Interviewer: An exposed phenylalanine sits on a strand of our target, a MoaD/ThiS family protein from Verrucomicrobiales, with methionines, a tyrosine and polar loops nearby.

The target's sequence is: MVLKIILFSVLQDVAGEQQIEMEVPMCGCNVEELLQFLYGKWAELEKWDSVIRIAVEHDYVDRTFKLRDGHVVALMPPMQGG

The starting design, a 63-residue minibinder, is: YPGDTPEQKFRRQTRELIRFLEKMLAKVRRKIAAAGSDEERAHLLRIHGIVMDMYIDHVAAIA

Predicted complex (target, then binder):
């Protein structure tokens, strides 16, 4: 399935890109499984694992949320940037 | 953006997330208005609080 990944703030710097269109080999994976896939690509991203918050299509979701083809998944880091 | 100072990059990135959070707030507010049960509404209000806290923190960071 194909997903669009939006990385905000410091997470953009880890991946080197703000928006990534990505084919995930697993059909119907949940948010946690997507995150594990992303950490395999960008190991530095995993250090944010305990604090990343997730939105799908502008809805705040937990990690059990099941993803579908074409979903836009936003990764939002903690608000302590100031 | 090659040429951005660190402060310019931080403000731009923060502003982008603020705009995204505004859309999230708008959406959860519509869901609260359309909630079909007290349980659903209470869950959505908790989500609204989480998103609002994120919004306030980011706005304060570039105030």
């Amino acid at each position: 399935m194909v997903l669009k990944i939006i990385l905000f703030s410091v997470l953009q710097d880890v991946a080197g890109e703000q928006q990534i269109e990505m084919e995930v080999p697993m059909c119907g994976c949940n948010v946690e499984e997507l995150l594990q896939f992303l950490y395999g690509k960008w190991a530095e991203l995993e250090k944010w694992d305990s604090v990343i918050r997730i939105a799908v299509e502008h809805d705040y979701v937990d990690r059990t949320f099941k993803l579908r083809d074409g979903h836009v998944v936003a990764l939002m880091p903690p608000m302590q940037g100031g | 953006y090659p040429g951005d100072t660190p402060e310019q990059k931080f403000r731009r990135q923060t502003r982008e997330l603020i705009r995204f959070l505004e859309k999230m707030l708008a959406k959860v507010r519509r869901k609260i208005a359309a909630a079909g049960s007290d349980e659903e509404r209470a869950h959505l209000l908790r989500i609204h609080g989480i998103v609002m806290d994120m919004y306030i923190d980011h706005v304060a960071a570039i105030a």

How do the two meet?

Designer: Every structure and binding outcome here is a computed prediction, not a measurement. The binder's first helix runs from the target's Asp13, across Phe8 and Met76, to the loop carrying His58 and Asp59. Its second helix lies against the target's Arg53, Tyr60 and Met79. Each variant is compared with the template, meaning the best design so far.

Interviewer: If F20H is made in the first helix, does predicted binding suffer?

Designer: No, it holds steady. The binder's Phe20 rests against the target's Phe8, Ala55, His58, Ala74 and Met76. Histidine gives up Ala55 and Met76 but keeps the rest, so a smaller, more polar ring seems adequate. The template is unchanged.

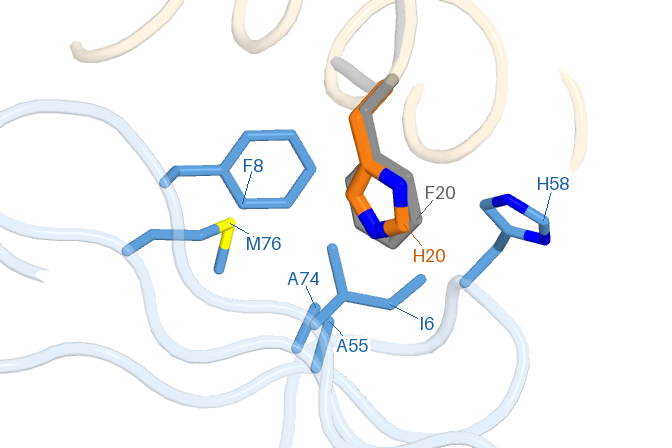
F20H, with the old side chain in gray, the new one in orange, and target residues including Phe8, His58 and Ala74 in blue. Dashes in these pictures mark polar contacts in a single prediction; the text follows the consensus of the predictions, so the two can differ.

Interviewer: Should I expect L17F to boost binding?

Designer: Yes, a boost is predicted, and this becomes the template. Leu17, in the first helix, touches the target's Phe8 and Met76. Phenylalanine keeps both and reaches Pro77, probably filling this nonpolar patch more fully. Elsewhere, the binder's Phe10 and Asp57 gain the target's Gln80, while some contacts lapse, including Phe20's with Met76.

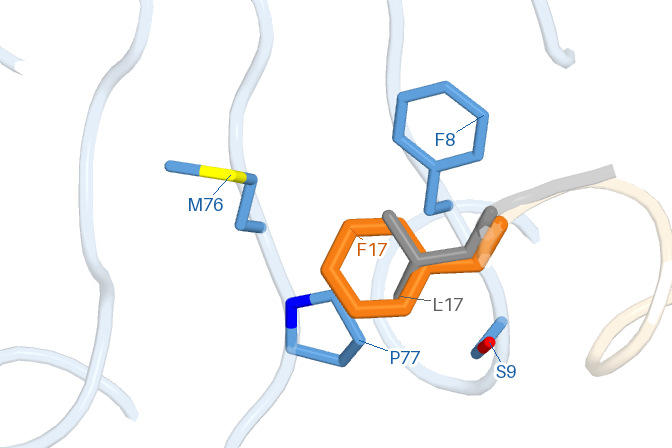
L17F beside the target's Phe8, Ser9, Met76 and Pro77.

Interviewer: Is complex formation favoured or disfavoured by L25I/D57E?

Designer: Disfavoured, in the prediction. Binder position 25 makes no lasting target contact either way. Asp57, in the second helix, hydrogen-bonds to the backbone of the target's Gln80 and Gly81, whereas glutamate retains only the contact with Met79. Its extra carbon may misplace the carboxylate, though L25I could also contribute.

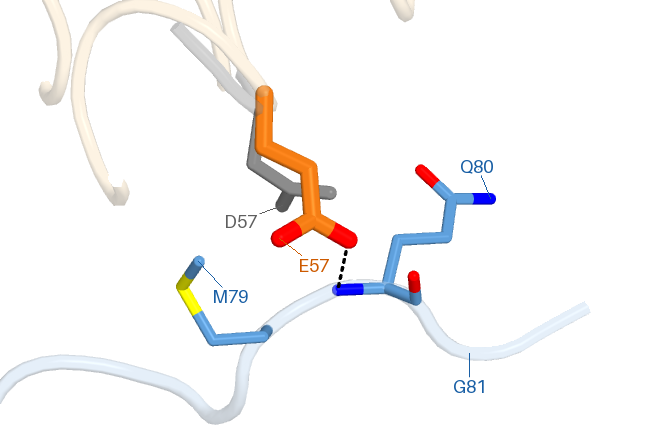
D57E beside the target's Met79, Gln80 and Gly81.

Interviewer: Compare F10S/M24N with the template: which is predicted to bind more tightly?

Designer: The template, by a wide margin. In its first helix, Phe10 touches the target's Gln80, and Met24 nestles among Ala55, His58, Tyr60 and Met76. The variant cannot be placed reliably on the target, so its contacts are unknown. Trading hydrophobic side chains for small polar ones plausibly undermines the interface, but neither mutation can be blamed alone.

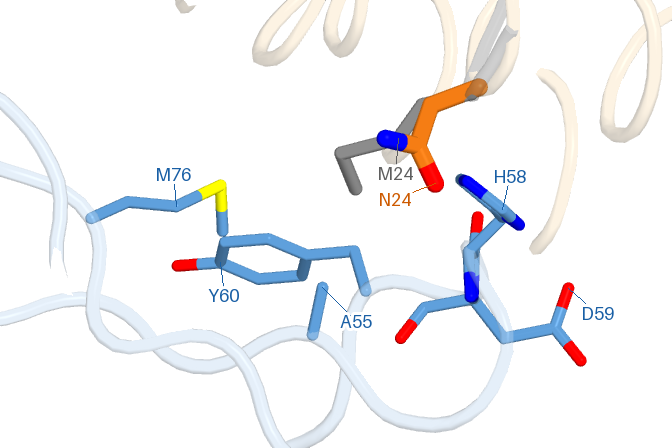
M24N, laid onto the template's pose, near the target's Ala55, His58, Tyr60 and Met76.

Interviewer: Would F17M/D53W hurt binding?

Designer: No, it is expected to stay level, so the template stands. Met17 keeps the target's Phe8 and Met76 but loses Pro77. In the second helix, Asp53 only grazes the target's Met79, and tryptophan only grazes its Arg53. Methionine may be a workable hydrophobic substitute, although the partner mutation and shifts elsewhere could mask a cost.

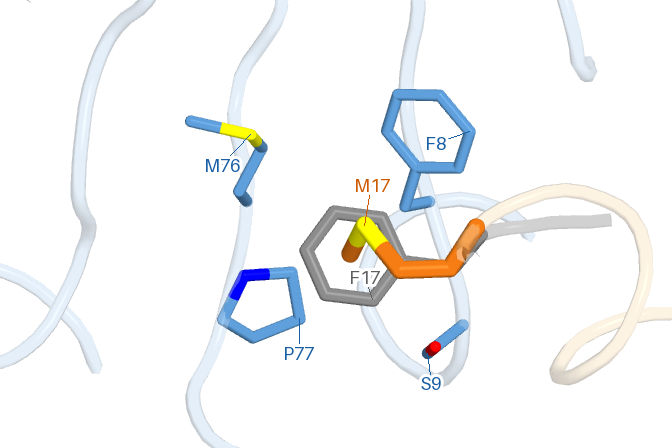
F17M beside the target's Phe8, Met76 and Pro77.

Interviewer: Should I expect a boost from I50L/D57T?

Designer: No, expect a decline. Leu50, in the second helix, meets the target's Tyr60 as isoleucine does. Thr57 stays against the target's Met79 and Gln80 but lacks aspartate's backbone hydrogen bonds, and the binder's His58 and Ala61 lose Gln80. Those missing bonds are a plausible cause, but the binder's Met54 also loses Tyr60, and I50L may share the responsibility.

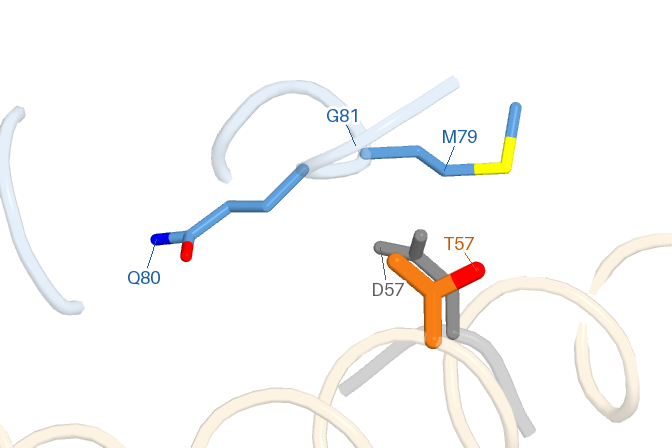
D57T beside the target's Met79, Gln80 and Gly81.

Interviewer: Does Y1N/Q13R favour or disfavour the complex?

Designer: It is predicted to favour it, and both mutations enter the template. Binder position 1, in a loop, has no stable target contact before or after. In the first helix, Gln13 hydrogen-bonds to the target's Gln12 and Asp13, while arginine lies along Ser9 and Gln12 and forms a salt bridge with Asp13. That charge pairing is the likelier explanation, though no variant isolates it.

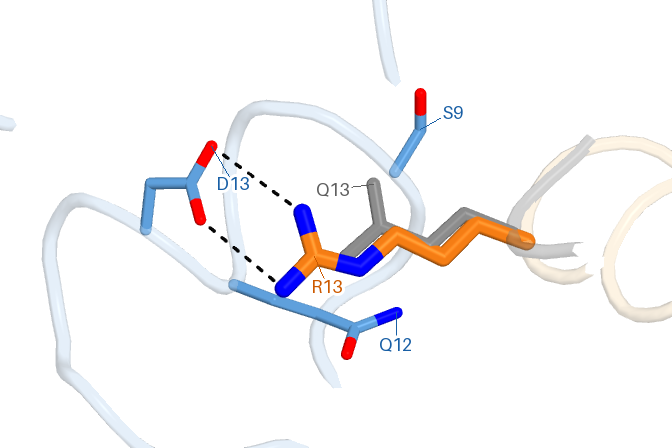
Q13R beside the target's Ser9, Gln12 and Asp13.

Interviewer: Which should bind more tightly, the F20M variant or this template?

Designer: Neither; they are predicted to be equivalent, and Phe20 stays. Methionine keeps the target's Phe8 and His58 while letting go of Ala55 and Ala74, which suggests those alanine contacts add little at this position.

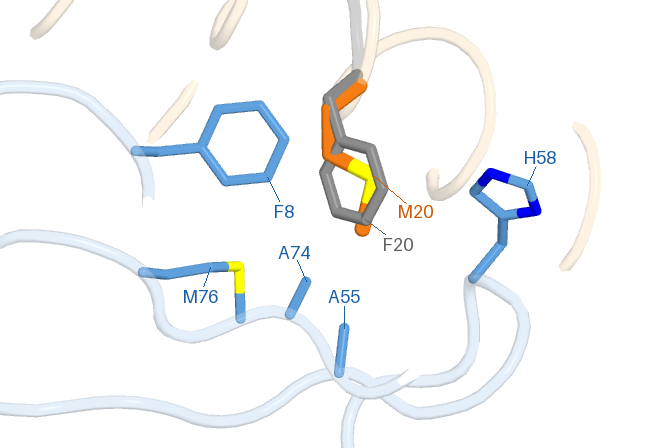
F20M among the target's Phe8, Ala55, His58 and Ala74.

Interviewer: If E16L is made, does binding suffer?

Designer: No, predicted binding holds. Glu16, in the first helix, hydrogen-bonds to the target's Gln18, whereas leucine merely brushes Gln18 and Phe8. The bond may be worth little because water competes for such polar groups.

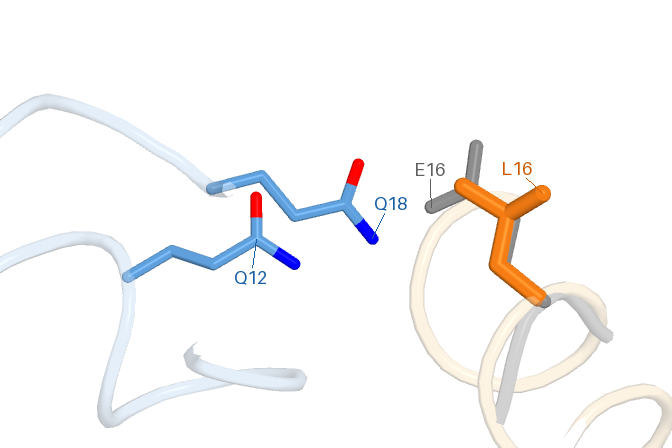
E16L beside the target's Gln12 and Gln18.

Interviewer: Is F20L likely to boost binding?

Designer: No, expect no change. Leucine keeps the target's Phe8 and picks up Met76, at the expense of Ala55, His58 and Ala74. This patch apparently accepts different shapes of side chain.

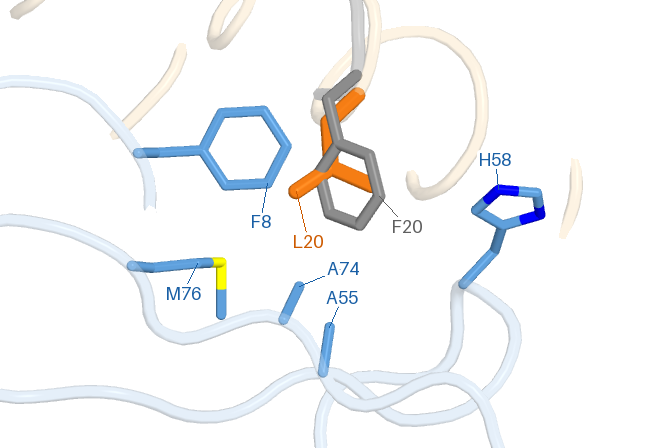
F20L among the target's Phe8, His58 and Met76.

Interviewer: Is complex formation favoured or disfavoured by F17D/K31A?

Designer: The prediction is that it's disfavoured. Asp17 still touches the target's Phe8 and hydrogen-bonds to the Ser9 backbone, but loses Met76 and Pro77. Farther along the first helix, Ala31 cannot make lysine's salt bridge with the target's Asp59. Putting a charge on a nonpolar patch and removing an ion pair could each be costly.

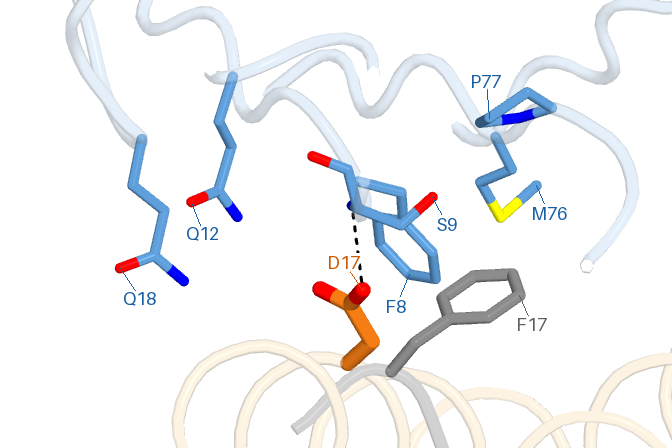
F17D near the target's Phe8, Ser9, Met76 and Pro77.

Interviewer: Set D53S/A61S against the template: which has the tighter predicted binding?

Designer: Neither; they look alike. Both mutations lie in the second helix. Ser53 skims the target's Met79 as aspartate does, and Ser61 meets its Gln80 as alanine does, so these small side chains seem to leave the interface much as it is.

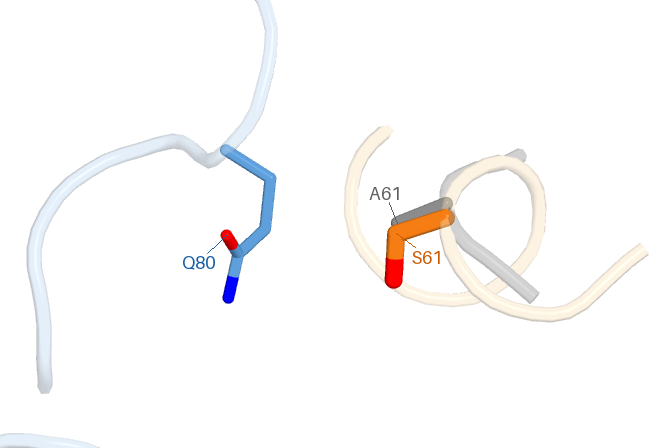
A61S beside the target's Gln80.

Interviewer: Would binding suffer with M24I?

Designer: No, it is predicted to hold steady. Isoleucine keeps the target's His58 and Met76 but loses Ala55 and Tyr60, while the binder's Phe20 regains Met76. Hydrophobic character may matter more here than methionine's exact reach.

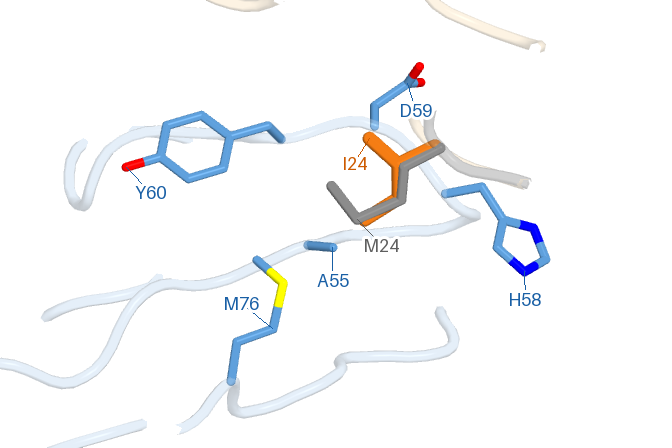
M24I among the target's Ala55, His58, Tyr60 and Met76.

Interviewer: Should I expect E16K to strengthen binding?

Designer: No, expect about the same. Lysine loses the hydrogen bond to the target's Gln18 and makes only glancing contact with it and Phe8. With acidic, nonpolar and basic residues faring alike, binder position 16 looks permissive.

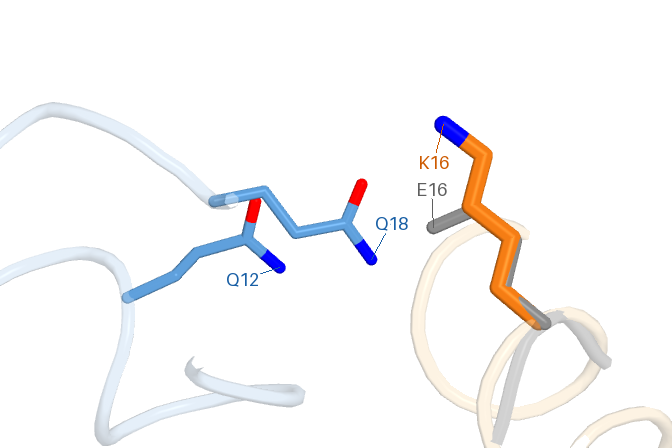
E16K beside the target's Gln12 and Gln18.

Interviewer: Does I47V favour or disfavour complex formation?

Designer: Neither, as modelled. Valine is a carbon shorter than isoleucine but still reaches the target's Tyr60 from the second helix, so that carbon appears dispensable.

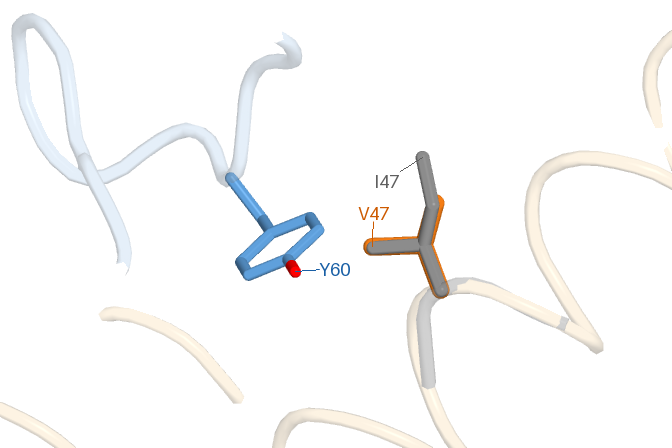
I47V beside the target's Tyr60.

Interviewer: Between F10Y and the template, which should bind more tightly?

Designer: Their computed binding is equivalent. Tyrosine preserves the ring's contact with the target's Gln80 and adds a hydrogen bond to it. That bond may only repay the cost of drawing polar groups out of water.

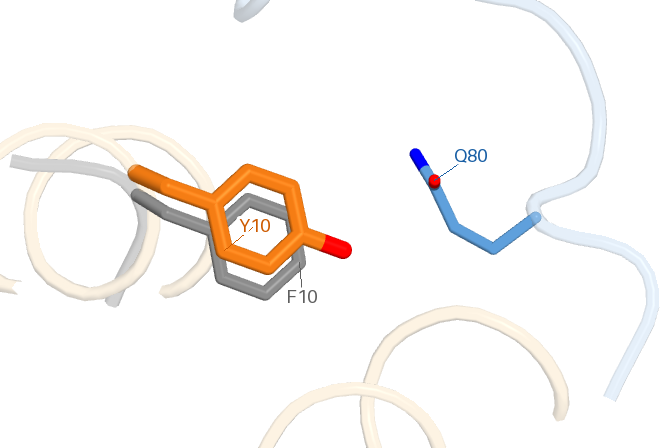
F10Y beside the target's Gln80.

Interviewer: If L21M is made, does binding suffer?

Designer: No, it is expected to hold. Leu21, in the first helix, only just reaches the target's Met76, and methionine has no persistent target contact. Other contacts shuffle, with the binder's Phe10 moving from the target's Gln80 to Met79, but to no evident net effect.

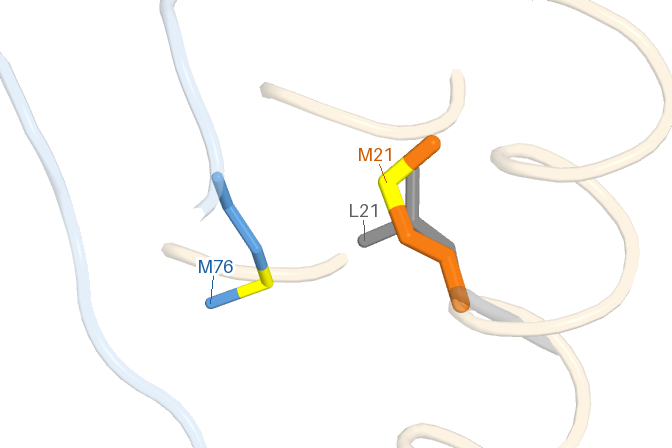
L21M near the target's Met76.

Interviewer: With Phe17 and Arg13 now in the template, should I expect F20H to boost binding?

Designer: No, again expect no change. Histidine keeps the target's Phe8 and His58 and loses Ala55 and Ala74, while the binder's Met54 slips off the target's Arg53. The tolerance seen in the starting design carries over.

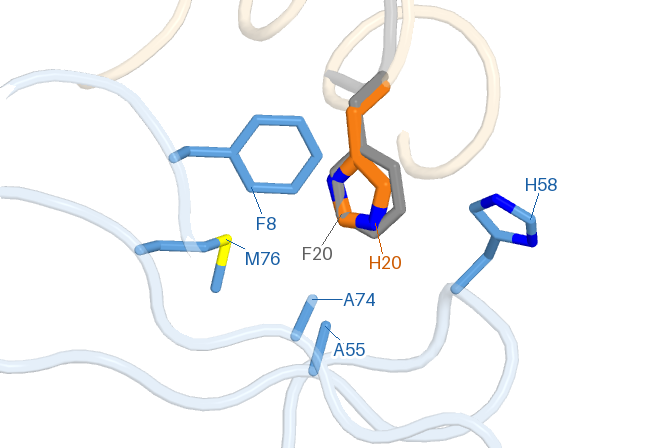
F20H among the target's Phe8, Ala55, His58 and Ala74.

Interviewer: Which design comes out best overall?

Designer: The one carrying Y1N/Q13R/L17F. Its predicted binding is far better than the starting design's, and its interface is modelled with confidence.

Its sequence is: NPGDTPEQKFRRRTREFIRFLEKMLAKVRRKIAAAGSDEERAHLLRIHGIVMDMYIDHVAAIA

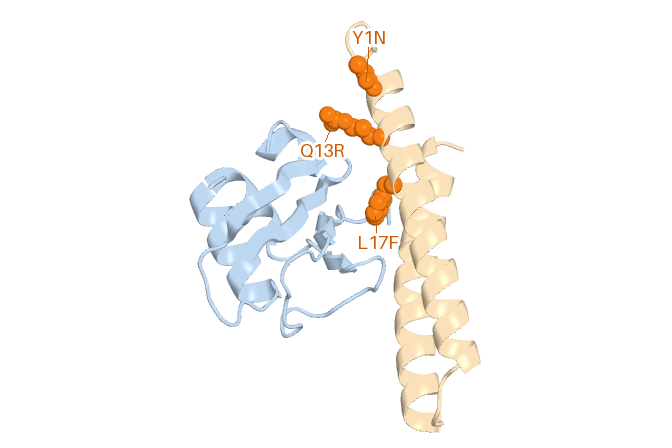
The final complex, with the target in pale blue, the binder in pale orange and the Y1N/Q13R/L17F side chains as orange spheres.

Interviewer: So what does this target want from a binder?

Designer: The predictions favour a hydrophobic centre with polar anchors around it. The clearest evidence is at binder position 17, where phenylalanine spans the target's Phe8, Met76 and Pro77 and outperforms leucine. Position 24 suits methionine or isoleucine against the target's His58 and Met76. On the second helix, nonpolar side chains at 47, 50 and 54 cover the target's Tyr60.

Around that centre, the favoured design pairs Arg13 with the target's Asp13, and Lys27 and Lys31 with its Asp59. Aspartate at binder position 57 seems to have the length and chemistry to hold the backbone of the target's Gln80 and Gly81, while an aromatic ring at 10 leans on Gln80.

Interviewer: And what should a binder avoid?

Designer: The predictions disfavour small polar residues at 10 and 24 together, aspartate at 17 combined with the loss of Lys31, and both variants that replace Asp57. Each warning comes from paired mutations, so individual blame is an inference. There is more freedom at 16 and even at 20, where histidine, methionine and leucine all match the well-connected phenylalanine. What the predictions favour is keeping the nonpolar centre covered and the charged anchors within reach of their partners.